The target is an archaeal YkgJ family cysteine cluster protein: MLSKKEIQKKLEKIYAKIPNFECKHCHECEGPIIWFKPEEIMIRDYLEKNNMQYIKWTKEEFQKNKNKCPYLKNDRCSIYPVRPIVCRLQGTTEDLPCKHNKKILLTKKQVDEIKKEYEQLLREVDGIGVIYSTKKYQ

The starting design is an 83-residue minibinder: MSLLEEFKEIFEFAEDFKHQRKFILDILSLYFKNSGEESEALLSTLESLVEKLEDFYEGNDEEIMEKLRELRREIERRKRRNQ

Binder helix 2 lies across a hydrophobic patch including target Ile85, Val86, Leu89 and Tyr118, bordered by target Lys115, Glu119 and Arg123. All structures and binding changes here are computed predictions, not laboratory measurements. Each mutant is compared with the reference, the best design so far, and only improvements carry forward. Residues are the binder's unless marked as the target's.

Do p.Tyr31Ile, p.Ser35Thr, p.Glu40Ile and p.Leu49Ala help or hurt? Tyr31 in helix 2 rests on target Glu119, Arg123 and Ile128, and Leu49 in helix 3 on target Ile131; the others lack steady contacts. They hurt predicted binding badly. The binder shifts, Ile31 loses target Arg123 and Ala49 disengages, suggesting that the smaller side chains cannot support this pose.

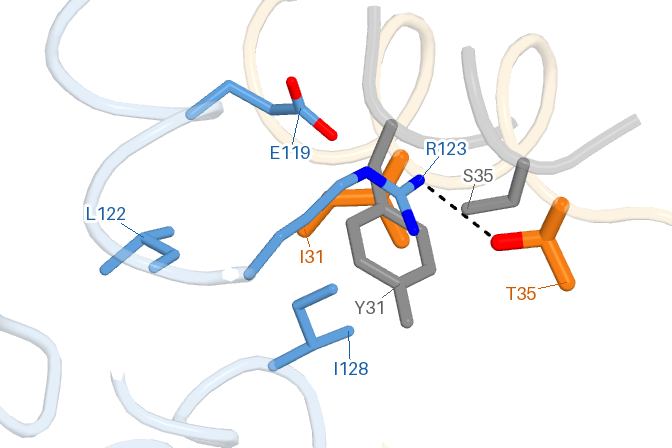
Swaps p.Tyr31Ile and p.Ser35Thr (old side chains gray, new orange) with target Glu119, Leu122, Arg123 and Ile128 (blue). These views use one predicted model apiece and draw its polar contacts as dashes; a bond that most other predictions lack is treated as absent in the text.

Would p.Ser35Glu and p.Asp55Lys tighten or loosen the grip? Ser35 has no steady partner, while Asp55 in helix 3 touches target Tyr137. They loosen the modelled grip greatly. Glu35 only grazes target Arg123 and Lys55 holds nothing, which hardly explains so large a drop.

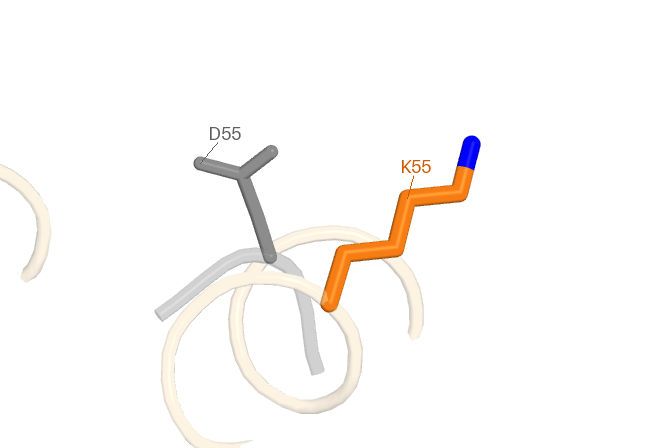
Swap p.Asp55Lys, old binder overlaid on the new pose, with no target residue close enough to draw.

Does binding rise after p.Asp16Lys and p.Asp55Glu? Loop residue Asp16 salt-bridges target Lys135 and hydrogen-bonds to target Tyr137, which Asp55 also touches. No, predicted binding falls steeply. Glu55 takes over the salt bridge, but Lys16 finds no partner, so the charge reversal may be costly.

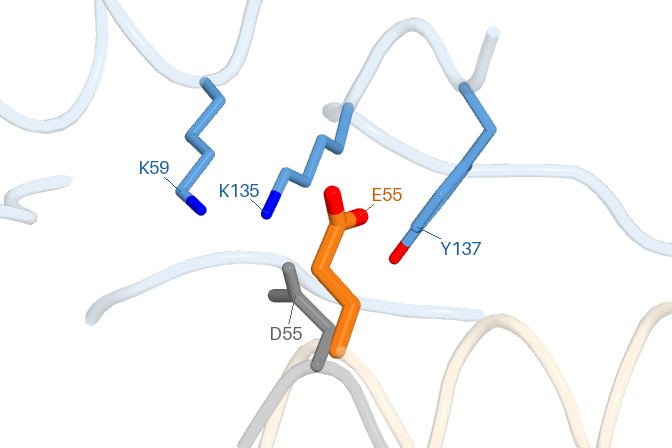
Swap p.Asp55Glu with target Lys59, Lys135 and Tyr137, old binder overlaid on the new pose.

Do p.Phe17Leu and p.Ile27Val compromise binding? Loop residue Phe17 contacts target Ile34 and Tyr137, and Ile27 in helix 2 meets target Lys115 and Tyr118. Yes, severely, in the prediction. Leu17 keeps only target Ile34, Val27 keeps only target Tyr118, and helix 3 loses contacts as the binder moves. Hydrophobic bulk probably matters at one or both positions.

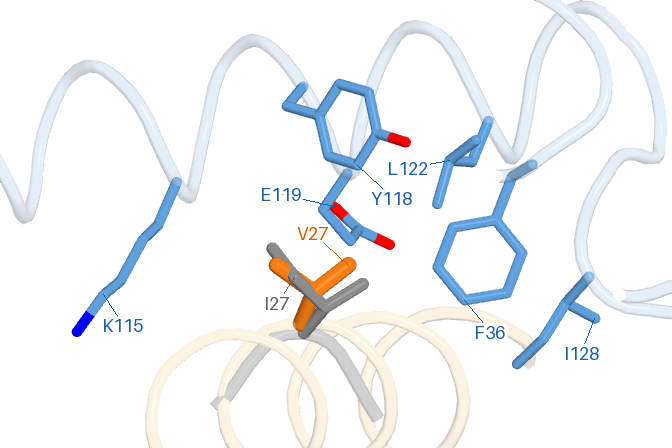
Swap p.Ile27Val with target Phe36, Lys115, Tyr118 and neighbours.

If p.Asp16Glu, p.Glu40Ile, p.Phe56Tyr and p.Asp61Glu were the only differences, would binding stay the same? Asp16 holds target Lys135 and Tyr137, Phe56 in helix 3 brushes target Lys59, and the others lack steady contacts. No, it is predicted to increase, and this mutant becomes the reference. In a shifted pose, Glu16 and Glu61 both salt-bridge target Lys59, and Ile40 meets target Val130. Tyr56 nestles against target Pro32, Thr58, Lys59 and Phe62, with a backbone-to-backbone hydrogen bond to that lysine. Longer acids and a seated ring plausibly form a new anchor, though no swap earns individual credit.

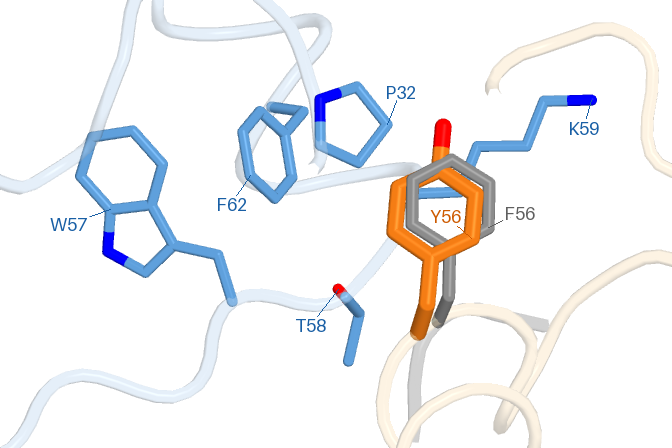
Swap p.Phe56Tyr with target Pro32, Trp57, Thr58, Lys59 and Phe62, old binder overlaid on the new pose.

Can I order p.Asn34Gln, p.Ala41Val, p.Leu49Tyr and p.Tyr57His without worrying about binding? Asn34 hydrogen-bonds to target Glu119, Ala41 touches target Asp126, Leu49 meets target Phe36, and Tyr57 skims target Lys59. No, expected binding drops sharply. Gln34 loses the hydrogen bond and Val41 barely engages, although Tyr49 adds target Ile34. The larger side chains may fit poorly.

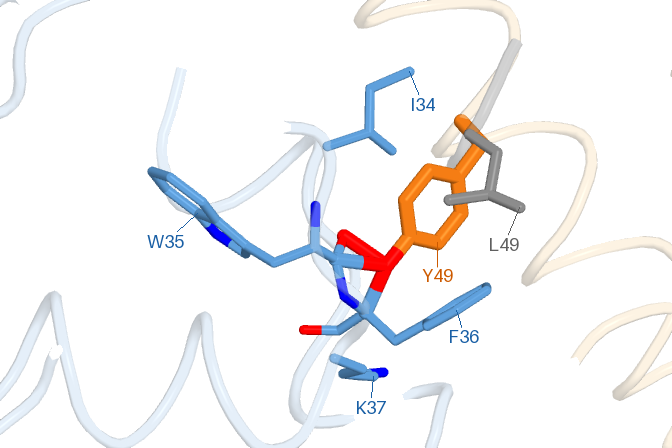
Swap p.Leu49Tyr with target Ile34, Trp35, Phe36 and Lys37.

Do p.Tyr31Leu, p.Ala41Asp, p.Ser44Asp and p.Tyr56Phe help or hurt? Tyr31 lies against target Glu119, Leu122 and Arg123 and hydrogen-bonds to target Asp126, which Ala41 touches. Ser44 is free, and Tyr56 sits by target Lys59. They hurt computed binding greatly. The pose shifts, Leu31 loses target Asp126, and the other three make no steady contact. Removing the hydroxyl at 56, or placing an acid near a target acid, could be responsible.

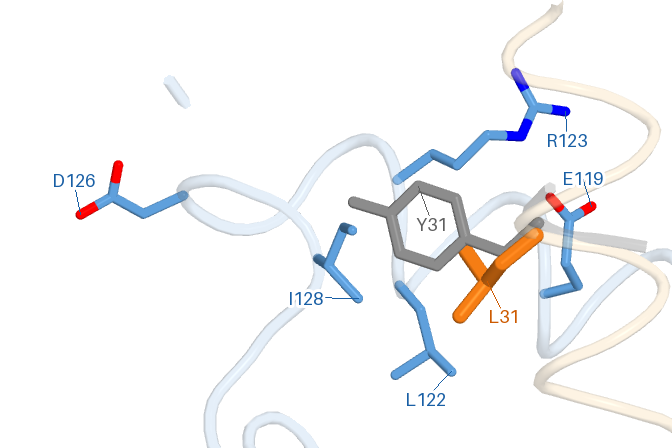
Swap p.Tyr31Leu with target Glu119, Leu122, Arg123, Asp126 and Ile128.

Would p.Ile24Val and p.Tyr31Leu tighten or loosen the grip? Ile24 in helix 2 leans on target Phe36, and Tyr31 spans target Glu119, Leu122, Arg123 and Asp126. They loosen the predicted grip markedly. Val24 adds target Ile34 and Leu31 trades target Asp126 for Ile128, but the binder shifts and Glu16 loses its salt bridge. Trimming both residues may unseat the helix.

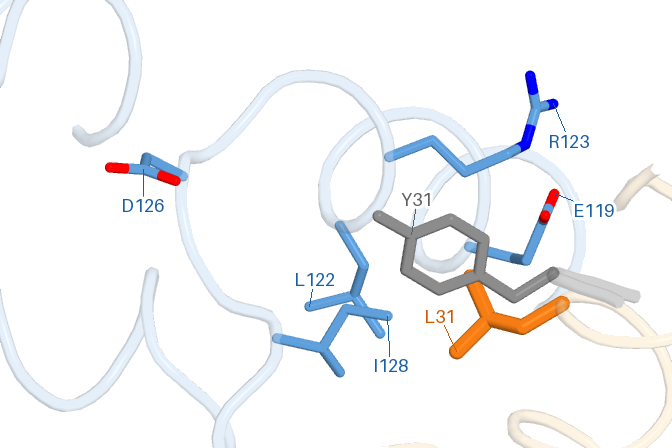
Swap p.Tyr31Leu beside target Glu119, Leu122, Arg123, Asp126 and Ile128.

Does binding rise after p.Glu16Arg, p.Lys22Glu, p.Asp26Glu and p.Leu28Met? Glu16 and Asp26 pair with target Lys59 and Lys115 respectively, Lys22 touches target Asp95, and Leu28 meets target Phe36. No, modelled binding falls far. In a shifted pose, Arg16 bonds to the backbone of target Glu30 and Asn67, Glu22 disengages, Glu26 keeps its bridge, and Met28 meets target Ile128. Losing the charge pair at 16 is a plausible cause.

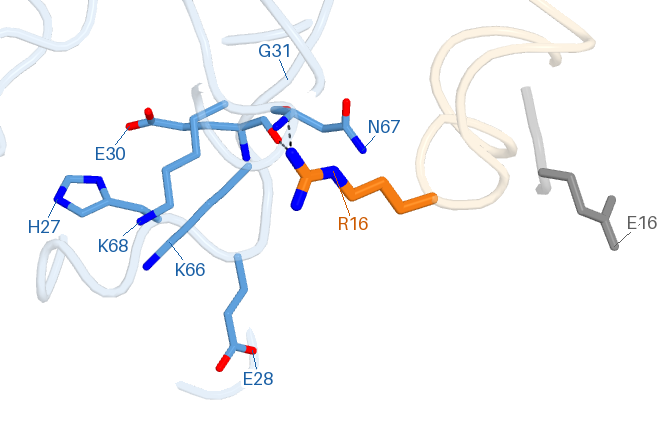
Swap p.Glu16Arg with target Glu30, Asn67 and neighbours, old binder overlaid on the new pose.

Do p.Tyr31Leu and p.Leu49Ala compromise binding? Tyr31 lies along the target helix and hydrogen-bonds to target Asp126, while Leu49 touches target Phe36. No, they are a predicted improvement, and this mutant becomes the reference. Leu31 retains target Glu119, Leu122 and Arg123. Ala49 still meets target Phe36, now joined by Ser48, and Ile24 gains target Ile34. Alanine may let helix 3 settle closer, but both swaps also appear in losing mutants, so context seems to matter.

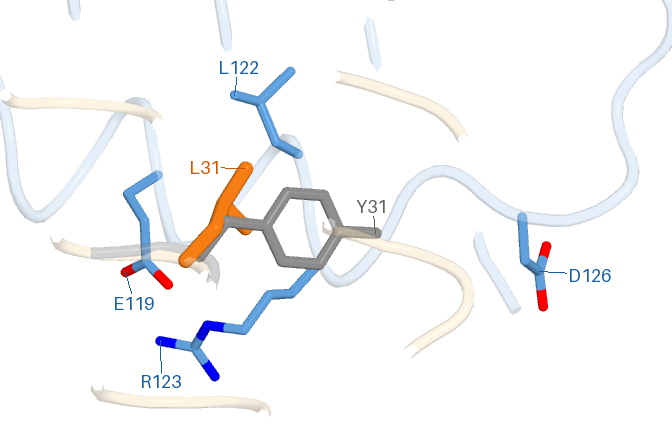
Swap p.Tyr31Leu with target Glu119, Leu122, Arg123 and Asp126.

With only p.Glu16Met, p.Leu30Val, p.Asp55Gly and p.Glu58Phe changed, would binding stay the same? Glu16 and Asp55 bridge to target Lys59 and Lys56 respectively, Leu30 covers target Lys115 and Glu119, and Glu58 grazes target Thr58. No, it is predicted to decrease greatly. The binder moves, Met16 rests on target Pro32, Lys59 and Phe62, Val30 keeps only target Glu119, and Gly55 and Phe58 hold nothing. The new packing apparently cannot replace the lost salt bridges and leucine contact.

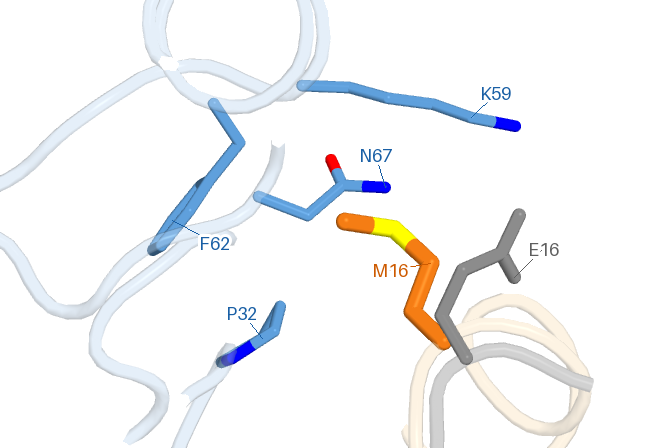
Swap p.Glu16Met with target Pro32, Lys59, Phe62 and Asn67.

Can I order p.Ile27Phe and p.Tyr57His without risking binding? Ile27 fits against target Lys115 and Tyr118, while Tyr57 scarcely reaches target Lys59. No, expected binding drops drastically. The binder cannot be placed reliably, so crowding by the ring at 27 is only a guess.

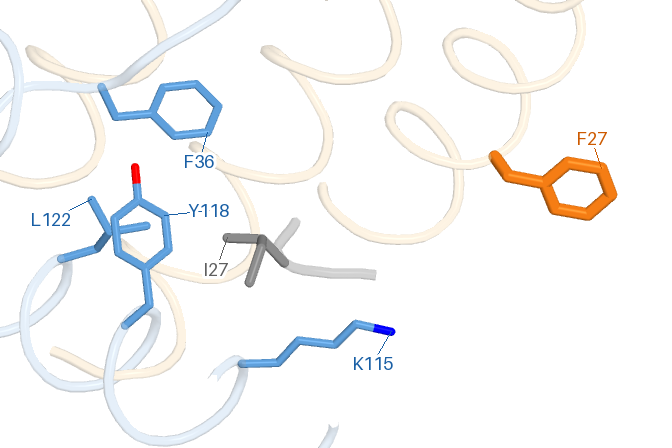
Swap p.Ile27Phe overlaid on the reference pose, with target Phe36, Lys115, Tyr118 and Leu122.

Do p.Leu30Asn and p.Glu58Thr help or hurt? Leu30 in helix 2 lies across target Lys115 and Glu119, and loop residue Glu58 brushes target Thr58. They hurt predicted binding. Asn30 hydrogen-bonds to target Glu119 but leaves target Lys115, and Phe23 loses target Tyr118. Thr58 stays marginal, so lost nonpolar packing at 30 is the likelier cause.

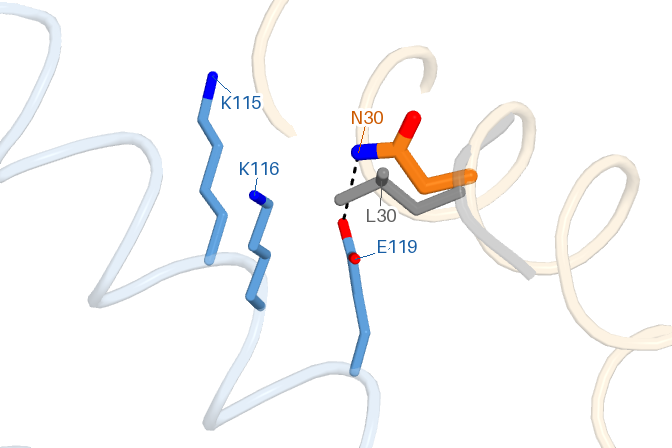
Swap p.Leu30Asn with target Lys115, Lys116 and Glu119.

Would p.Gln20Tyr, p.Leu30Gln, p.Asn34Glu and p.Thr45Ile tighten or loosen the grip? Gln20 in helix 2 hydrogen-bonds to the backbone of target Pro32 and Ile34, Leu30 and Asn34 share target Glu119, and Thr45 touches target Phe36. They loosen the computed grip. Tyr20 contacts target Ile33, Val86, Gln90 and Leu96, Glu34 bridges to target Arg123, and Ile45 adds target Leu122 and Asp126. However, the backbone bonds vanish and Gln30 misses target Lys115, which may outweigh those gains.

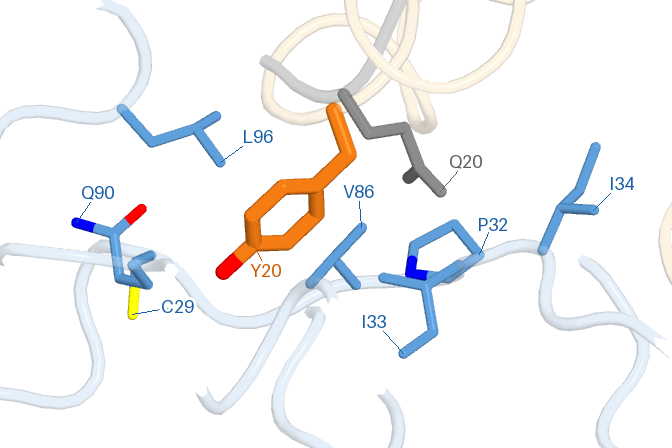
Swap p.Gln20Tyr with target Pro32, Ile33, Ile34, Val86 and neighbours.

Does binding rise after p.Phe11Tyr, p.Lys22Asn, p.Asp26Asn and p.Tyr56Glu? Phe11 in helix 1 touches target Ile34, Lys22 meets target Asp95, Asp26 pairs with target Lys115, and Tyr56 rests on target Pro32, Thr58, Lys59 and Phe62. No, predicted binding falls heavily. No trustworthy pose emerges to explain it, though removing both a charge pair and an aromatic anchor could contribute.

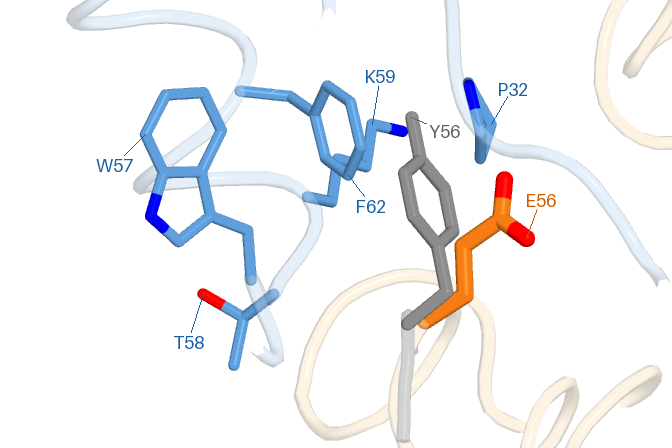
Swap p.Tyr56Glu overlaid on the reference pose, with target Pro32, Trp57, Thr58, Lys59 and Phe62.

Do p.Phe11Val and p.Tyr56Trp compromise binding? Phe11 covers target Ile34, and Tyr56 occupies its site by target Pro32 and Phe62. Yes, modelled binding suffers greatly. Trp56 preserves the tyrosine's contacts while Val11 loses touch, pointing tentatively to the missing ring at 11.

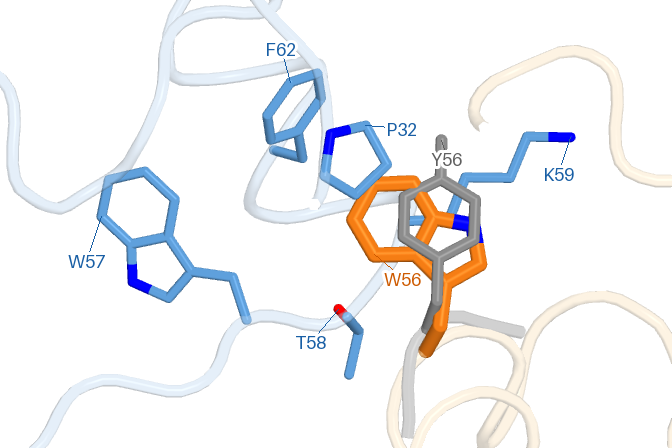
Swap p.Tyr56Trp with target Pro32, Trp57, Thr58, Lys59 and Phe62.

The best design carries p.Asp16Glu, p.Tyr31Leu, p.Glu40Ile, p.Leu49Ala, p.Phe56Tyr and p.Asp61Glu, and is predicted to bind far better than the start: MSLLEEFKEIFEFAEEFKHQRKFILDILSLLFKNSGEESIALLSTLESAVEKLEDYYEGNEEEIMEKLRELRREIERRKRRNQ

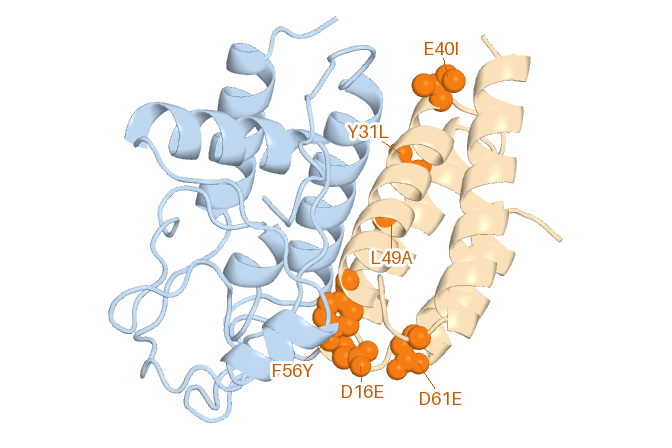
The final complex, target pale blue and binder pale orange, with side chains changed from the start as orange spheres.

The predictions favor a hydrophobic face on helix 2: Phe23 on the patch around target Val86 and Tyr118, Ile24 on target Ile34 and Phe36, and Ile27, Leu30 and Leu31 along target Lys115 to Arg123. Phe11 and Phe17 add rings over target Ile34. Gln20 supplies an amide for the target backbone, and Asn34 another for target Glu119.

Around that core, they favor acids facing lysines: Glu16 and Glu61 for target Lys59, Asp26 for target Lys115, and Asp55 for target Lys56. Helix 3 does best with tyrosine at 56 and, alongside Leu31, a small residue at 49. Because swaps come in groups, these preferences remain inferences. The predictions argue against removing those acids, shrinking the rings, resizing Ile27, making position 30 polar, or trading Gln20's hydrogen bonds for bulk.